Scientist: The target is an HTH marR-type domain-containing protein from Bacteroidota, possibly just one domain of it.

Target sequence: MNNNLEKLIKQSVPFSSEQMKAQLGVLYLAYCFTSSQQTHFKKYNITLQQYNILRILRGQYPKPANISLLRDRMLDKMSDASRLVNRLHKMGYVTKSPNEIDKRNADVLISEKALALLVEIDKKGLENHTLFHQLSDEEVFTFNQIVDKALGKL

Starting minibinder: LSKAELRVIFADAVSEVKSIVSAARRAKSASRRVLSILFSLLYRIAYSRQQIIDIDAEDDDDNGDEHEKMREELFQSQVEVLQLQDRFLN

Computed backbone of the complex, before any changes:
Amino acid sequence: MNNNLEKLIKQSVPFSSEQMKAQLGVLYLAYCFTSSQQTHFKKYNITLQQYNILRILRGQYPKPANISLLRDRMLDKMSDASRLVNRLHKMGYVTKSPNEIDKRNADVLISEKALALLVEIDKKGLENHTLFHQLSDEEVFTFNQIVDKALGKL
Amino acid sequence: LSKAELRVIFADAVSEVKSIVSAARRAKSASRRVLSILFSLLYRIAYSRQQIIDIDAEDDDDNGDEHEKMREELFQSQVEVLQLQDRFLN
């Protein structure tokens, strides 16, 4: 039996159940995926949240998007959209113009530099799928079915 | 408070909870419900720490390696909490 998870998380006593082992396995896989995403975007000197803002702005291009729109469309509602936009502006990836009604709700437009960056990132794809490349197509299909069953949605 | 001080505070909190749980288990002085509440609080503390790390990463141009180490440390803490929960509640 392969005890790779036990070695990776330094499990010193047996798991109380296979359900507990699966819970920790899912947590570890999620960490590996997130860590891989951070490493991938680090090559471009941006974060995942900054990338997501650029994707939203590209979807609105050539129309600008204001801060309120960005906040509403972000998956992580705890992120500070204004702070992220200010960082992207400093890097030359967006332009800002004041909103005459509410200066805190600036109009934001993606730059040509950022559009080119997104093309390069999308061209290389998700190198972070190496975890699933070790699995056969049949194993990946089975994994997806198990995940669907665990989530209880059809 | 600095990022380094926050990391120490959260790591100390995790270590202190582990010590309390172990002592309570040896003394049979805490119920399963009390332990479950303590583990739930510890998990929420770790989650809050993740949010702080993400904010700092957005502001810091030159310390990507430091933020990766902080994320790894947070992950290790989350794993330890779940391992303790499994050991003492299951």

Colleague: Every structure and binding outcome here is a prediction, with no measured affinity behind it.

Scientist: What does F75→H do in the binder's third helix?

Colleague: It is predicted to be harmless. Histidine is a smaller, more polar ring than phenylalanine, but neither version has a reliable placement on the target, so there are no contacts to compare. The starting design remains the incumbent.

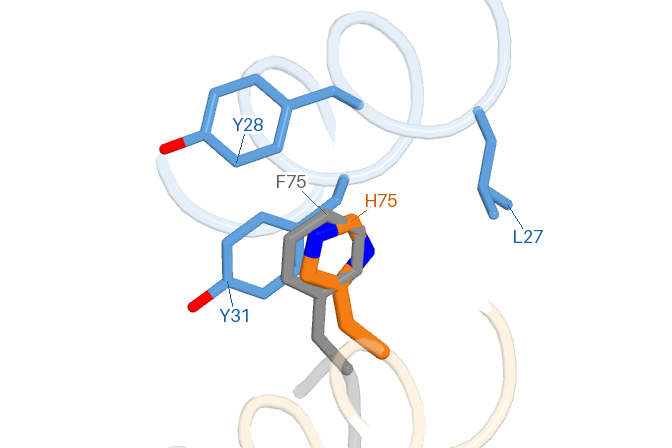
F75→H near the target's L27, Y28 and Y31, with the old side chain gray, the new one orange and target residues blue. Here and below, any dashes link polar atoms that lie close in one sampled model; only those that persist from model to model count as bonds in the text.

Scientist: And G64→R + N90→Q?

Colleague: The pair comes out level in the prediction and is dropped. It puts a long, positive side chain into helix 3 and lengthens the amide at the binder's tail, while the binding mode stays uncertain.

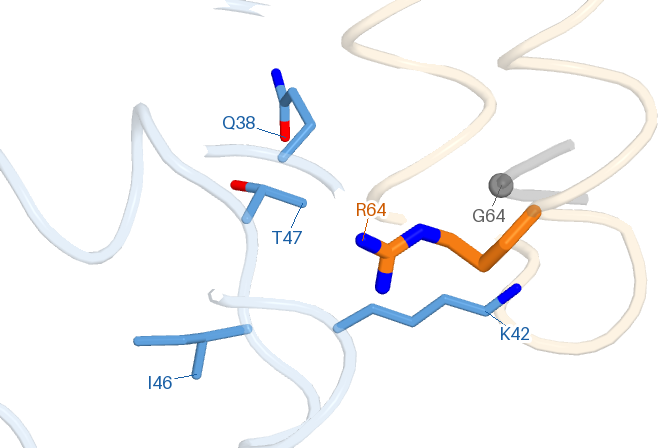
G64→R with the target's Q38, K42, I46 and T47.

Scientist: How about Q50→R in helix 2?

Colleague: The predicted effect is neutral. Arginine brings a positive charge, but without a settled pose I can't assign it a partner. The incumbent stays.

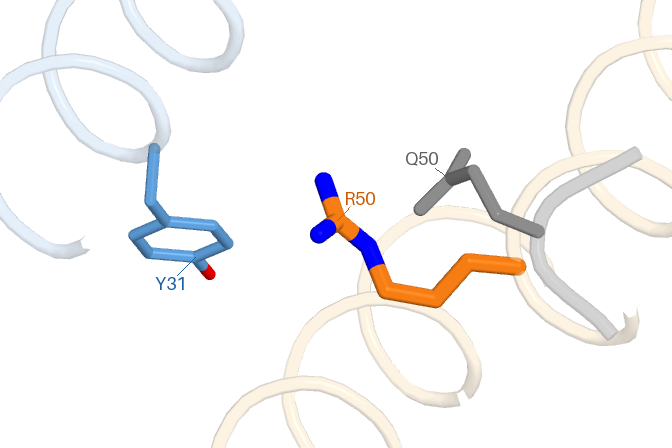
Q50→R with the target's Y31.

Scientist: What happens with F75→E + Q78→N?

Colleague: That is disfavored by the calculation and discarded. Helix 3 trades an aromatic ring for an acid, and a nearby amide gets shorter. Losing nonpolar surface could matter, but the pose is unresolved and neither edit is tested alone.

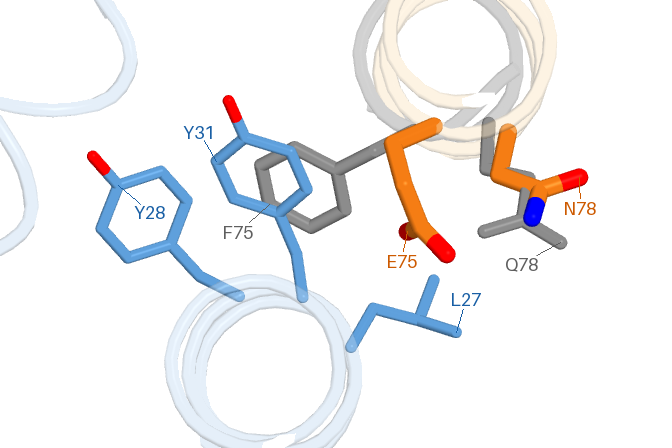
F75→E with the target's L27, Y28 and Y31.

Scientist: What about R71→K, also in helix 3?

Colleague: The calculation is indifferent, so arginine stays. Lysine keeps the charge with fewer hydrogen-bond donors, and neither version docks convincingly.

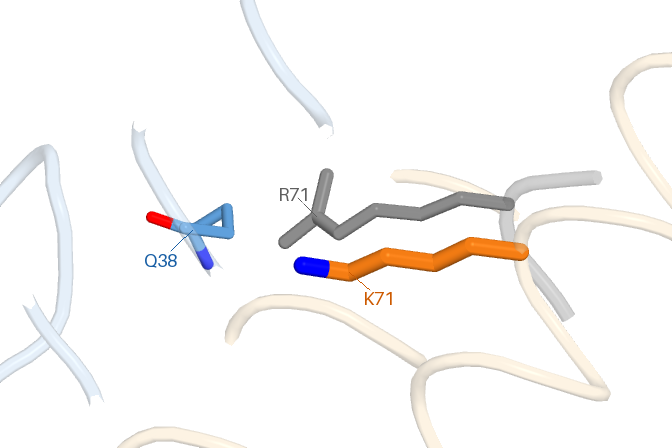
R71→K with the target's Q38.

Scientist: And D65→N, early in that helix?

Colleague: It is predicted to make no real difference and isn't kept. The amide removes a negative charge while preserving shape, and the binder's position is still unclear.

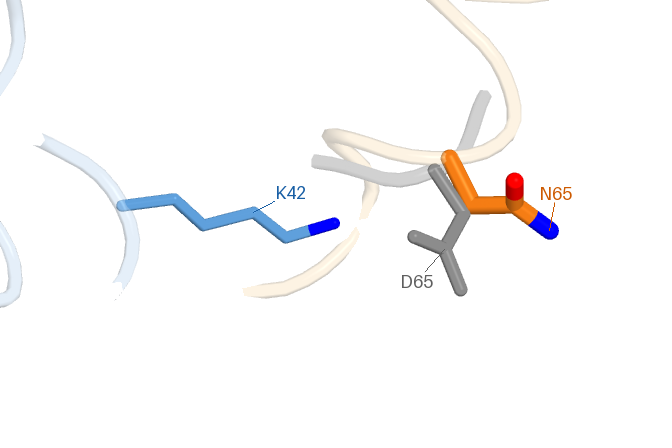
D65→N with the target's K42.

Scientist: How does Q51→L + E58→L fare?

Colleague: It comes out behind in the prediction, so we keep the incumbent. Two polar side chains on helix 2 become hydrophobic and can no longer form hydrogen bonds. That is a possible cost, though no dependable contacts confirm it.

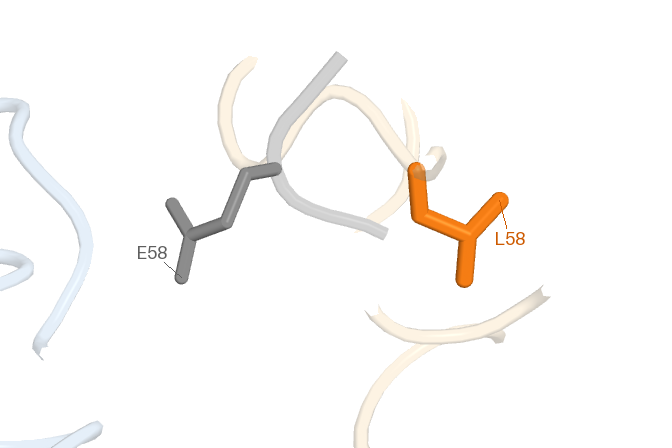
E58→L, with the old binder laid onto the new pose and no target residue close enough to draw.

Scientist: What does Q83→S do?

Colleague: The predicted effect is negative, and glutamine is retained. Serine is polar too, but it has less reach and suits a helix less well. Either could matter in helix 3; the uncertain pose can't tell us.

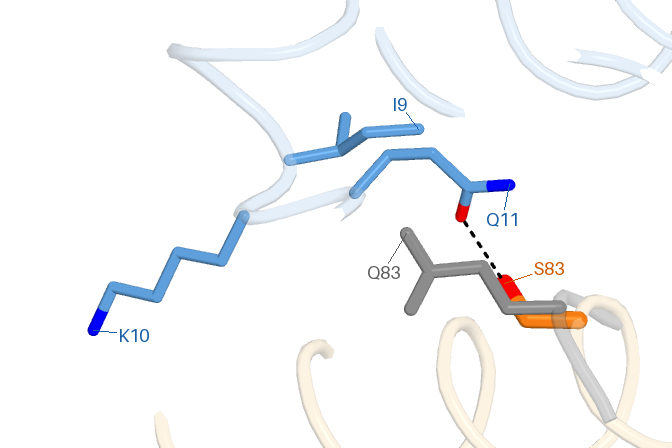
Q83→S with the target's I9, K10 and Q11.

Scientist: And S15→A in the first helix?

Colleague: That comes out about even in the prediction. Alanine generally favors helices, but the binder still has no clear seat on the target. We stay with the starting design.

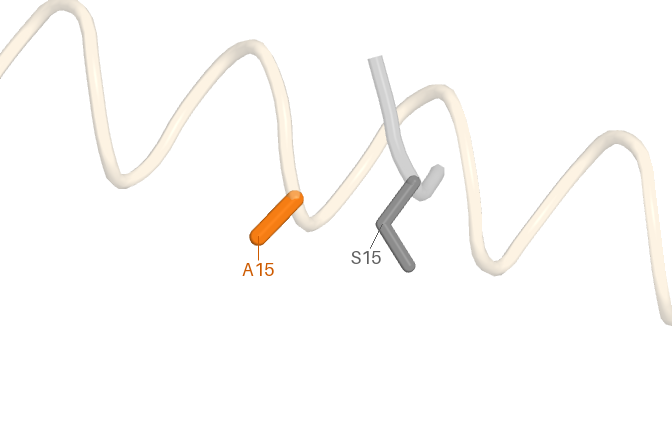
S15→A, with no target residue close enough to draw.

Scientist: What about D60→G, in the loop between helices 2 and 3?

Colleague: It is predicted to be helpful and becomes the incumbent. The binder now has a credible pose, in which G60 only grazes the target's N45 and R87. Such light contact hardly explains the gain. My inference is that glycine lets the loop bend more freely, or that removing a charge eases repulsion in this acidic stretch.

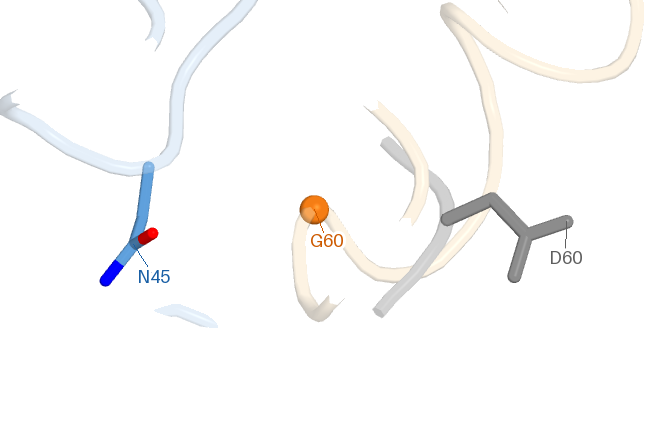
D60→G with the target's N45, the old binder laid onto the new pose.

Scientist: On that new incumbent, what does V8→W do?

Colleague: It is predicted to be harmless but no improvement, so it is left behind. Neither valine nor the much larger tryptophan makes lasting contact with the target from helix 1. Elsewhere, the binder's D59 gains packing and a salt bridge with the target's K90, without evident benefit.

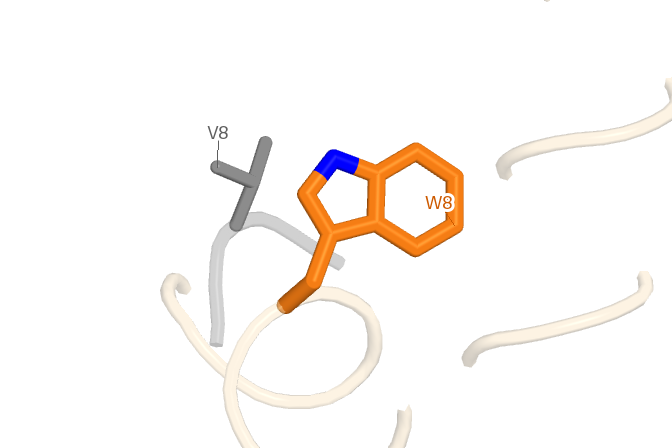
V8→W, with the old binder laid onto the new pose and no target residue close enough to draw.

Scientist: And Y43→E + D62→Q?

Colleague: The pair is favored by the calculation, and both edits carry forward. Neither old residue holds a steady contact with the target. Now E43, in helix 2, brushes the target's M78, while Q62 in the loop hydrogen-bonds to the target's N45. Glutamine is longer than aspartate and can donate hydrogen bonds, which may suit that partner.

The pose also shifts. The target's M78 leaves the binder's R49 and I53 to rest against A46, Y47 and Q50, and the binder's D54 loses its salt bridge to the target's R83. The gain could come from either edit or from the rearrangement as a whole.

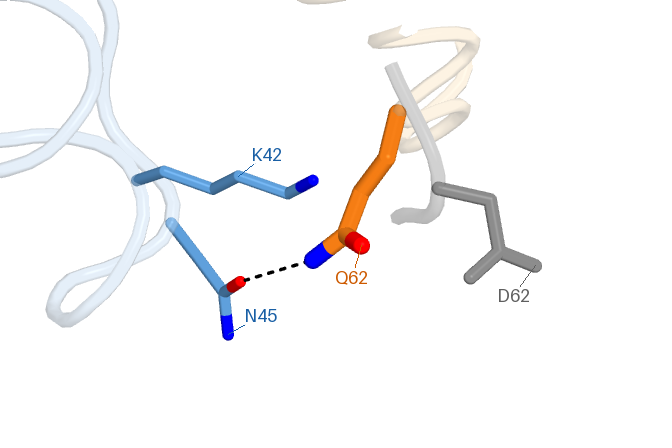
D62→Q with the target's K42 and N45.

Scientist: What happens with E58→Q + D86→N?

Colleague: The predicted effect is strongly negative, so the incumbent stands. Both acids become amides of similar shape. In helix 2, E58 forms a salt bridge with the target's R83; Q58 still packs there and makes a hydrogen bond, but the charge pairing is gone. In helix 3, N86 keeps the hydrogen bonds D86 makes to the target's S16, including its backbone, and still lies against M20, but loses the packing on S16.

Since so much contact survives, I infer that charge matters at one or both sites. The lost salt bridge is a plausible cause, but this round can't separate the edits.

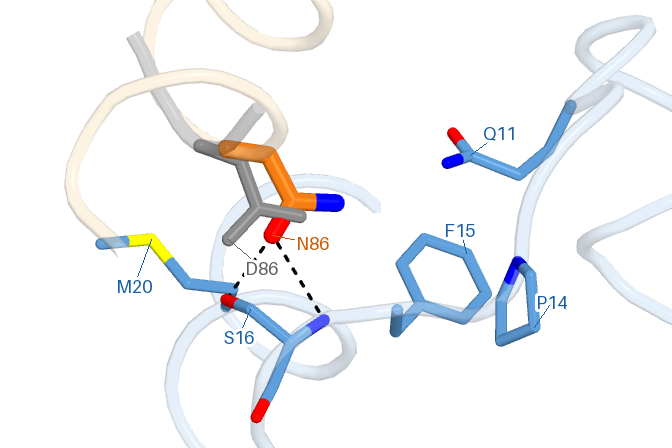
D86→N with the target's Q11, P14, F15, S16 and M20.

Scientist: How about Q50→R + E72→K?

Colleague: Together they come out ahead in the prediction and give us a new incumbent. Q50 lies against the target's D76, M78 and S79. R50 keeps that packing, adds a salt bridge to D76, and both touches and hydrogen-bonds to the target's Q49. Position 72, in helix 3, only skims the target's Y31 with either charge. Meanwhile, the binder's D54 moves its packing from the target's S79 to D80, and the binder's Q62 comes against the target's K42.

Scientist: How does that square with the earlier Q50→R round?

Colleague: Alone, it makes no predicted difference in a binder lacking a defined pose. Arginine may pay off only once it is held near the target's D76. However, E72→K also changes the binder's charge, so neither edit gets sole credit.

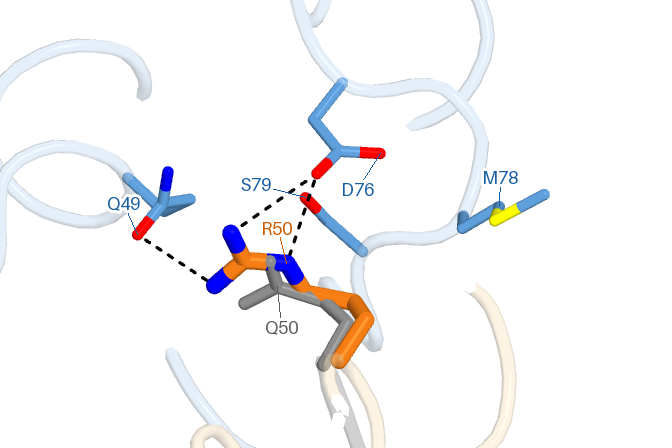
Q50→R with the target's Q49, D76, M78 and S79.

Scientist: What does F75→H do in this background?

Colleague: The predicted effect is again neutral, and phenylalanine stays. Both rings rest against the target's L27, Y28 and Y31. That suggests a flat ring serves this patch even when it is somewhat polar.

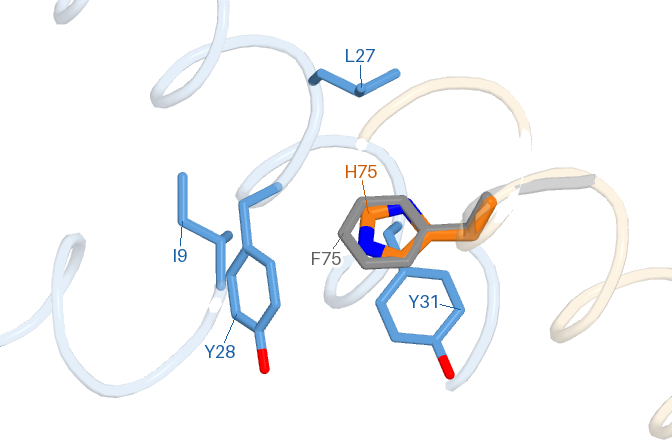
F75→H with the target's I9, L27, Y28 and Y31.

Scientist: Which design is best overall?

Colleague: The one carrying Y43→E + Q50→R + D60→G + D62→Q + E72→K. It comes out far ahead of the start in the prediction, with a confidently modelled interface.

Final sequence: LSKAELRVIFADAVSEVKSIVSAARRAKSASRRVLSILFSLLERIAYSRRQIIDIDAEDGDQNGDEHEKMRKELFQSQVEVLQLQDRFLN

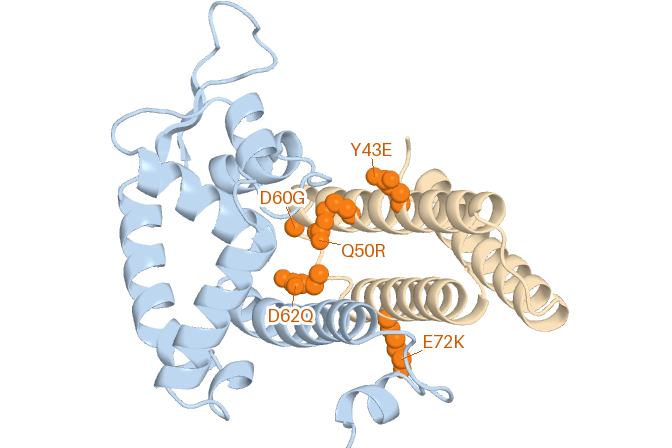
The whole final complex, with the target pale blue, the binder pale orange and side chains that differ from the start as orange spheres.

Scientist: So what does this target want from a binder?

Colleague: The predictions favor two helices combining complementary charges with nonpolar packing. On binder helix 2, that means arginine at 50 facing the target's D76 and an acid at 58 facing its R83. The binder's A46 and Y47 cover the target's M78, and I55 packs against its R83. Polar side chains at binder positions 51 and 54 hydrogen-bond to the backbone of the target's M78 and D80, respectively.

On binder helix 3, a ring at 75 meets the target's L27, Y28 and Y31, with Q78 against its L27 and L82 against its L24. The binder's R71 hydrogen-bonds to the target's T34, S35 and Y31 backbone, though lysine is tolerated before a pose emerges. Long, polar Q83 on the binder reaches the target's Q11 and I9 backbone. Aspartate at binder position 86 engages the target's S16 and M20, and the binder's R87 rests on the target's V13. Several of these positions are never varied, so their support is structural only.

In the connecting loop, the predictions favor glycine at 60, and glutamine at 62 in company with glutamate at 43. Above all, they argue against neutralizing binder positions 58 and 86 together. On weaker evidence from uncertain poses, they also disfavor serine at 83, leucines at both 51 and 58, and glutamate at 75 combined with asparagine at 78.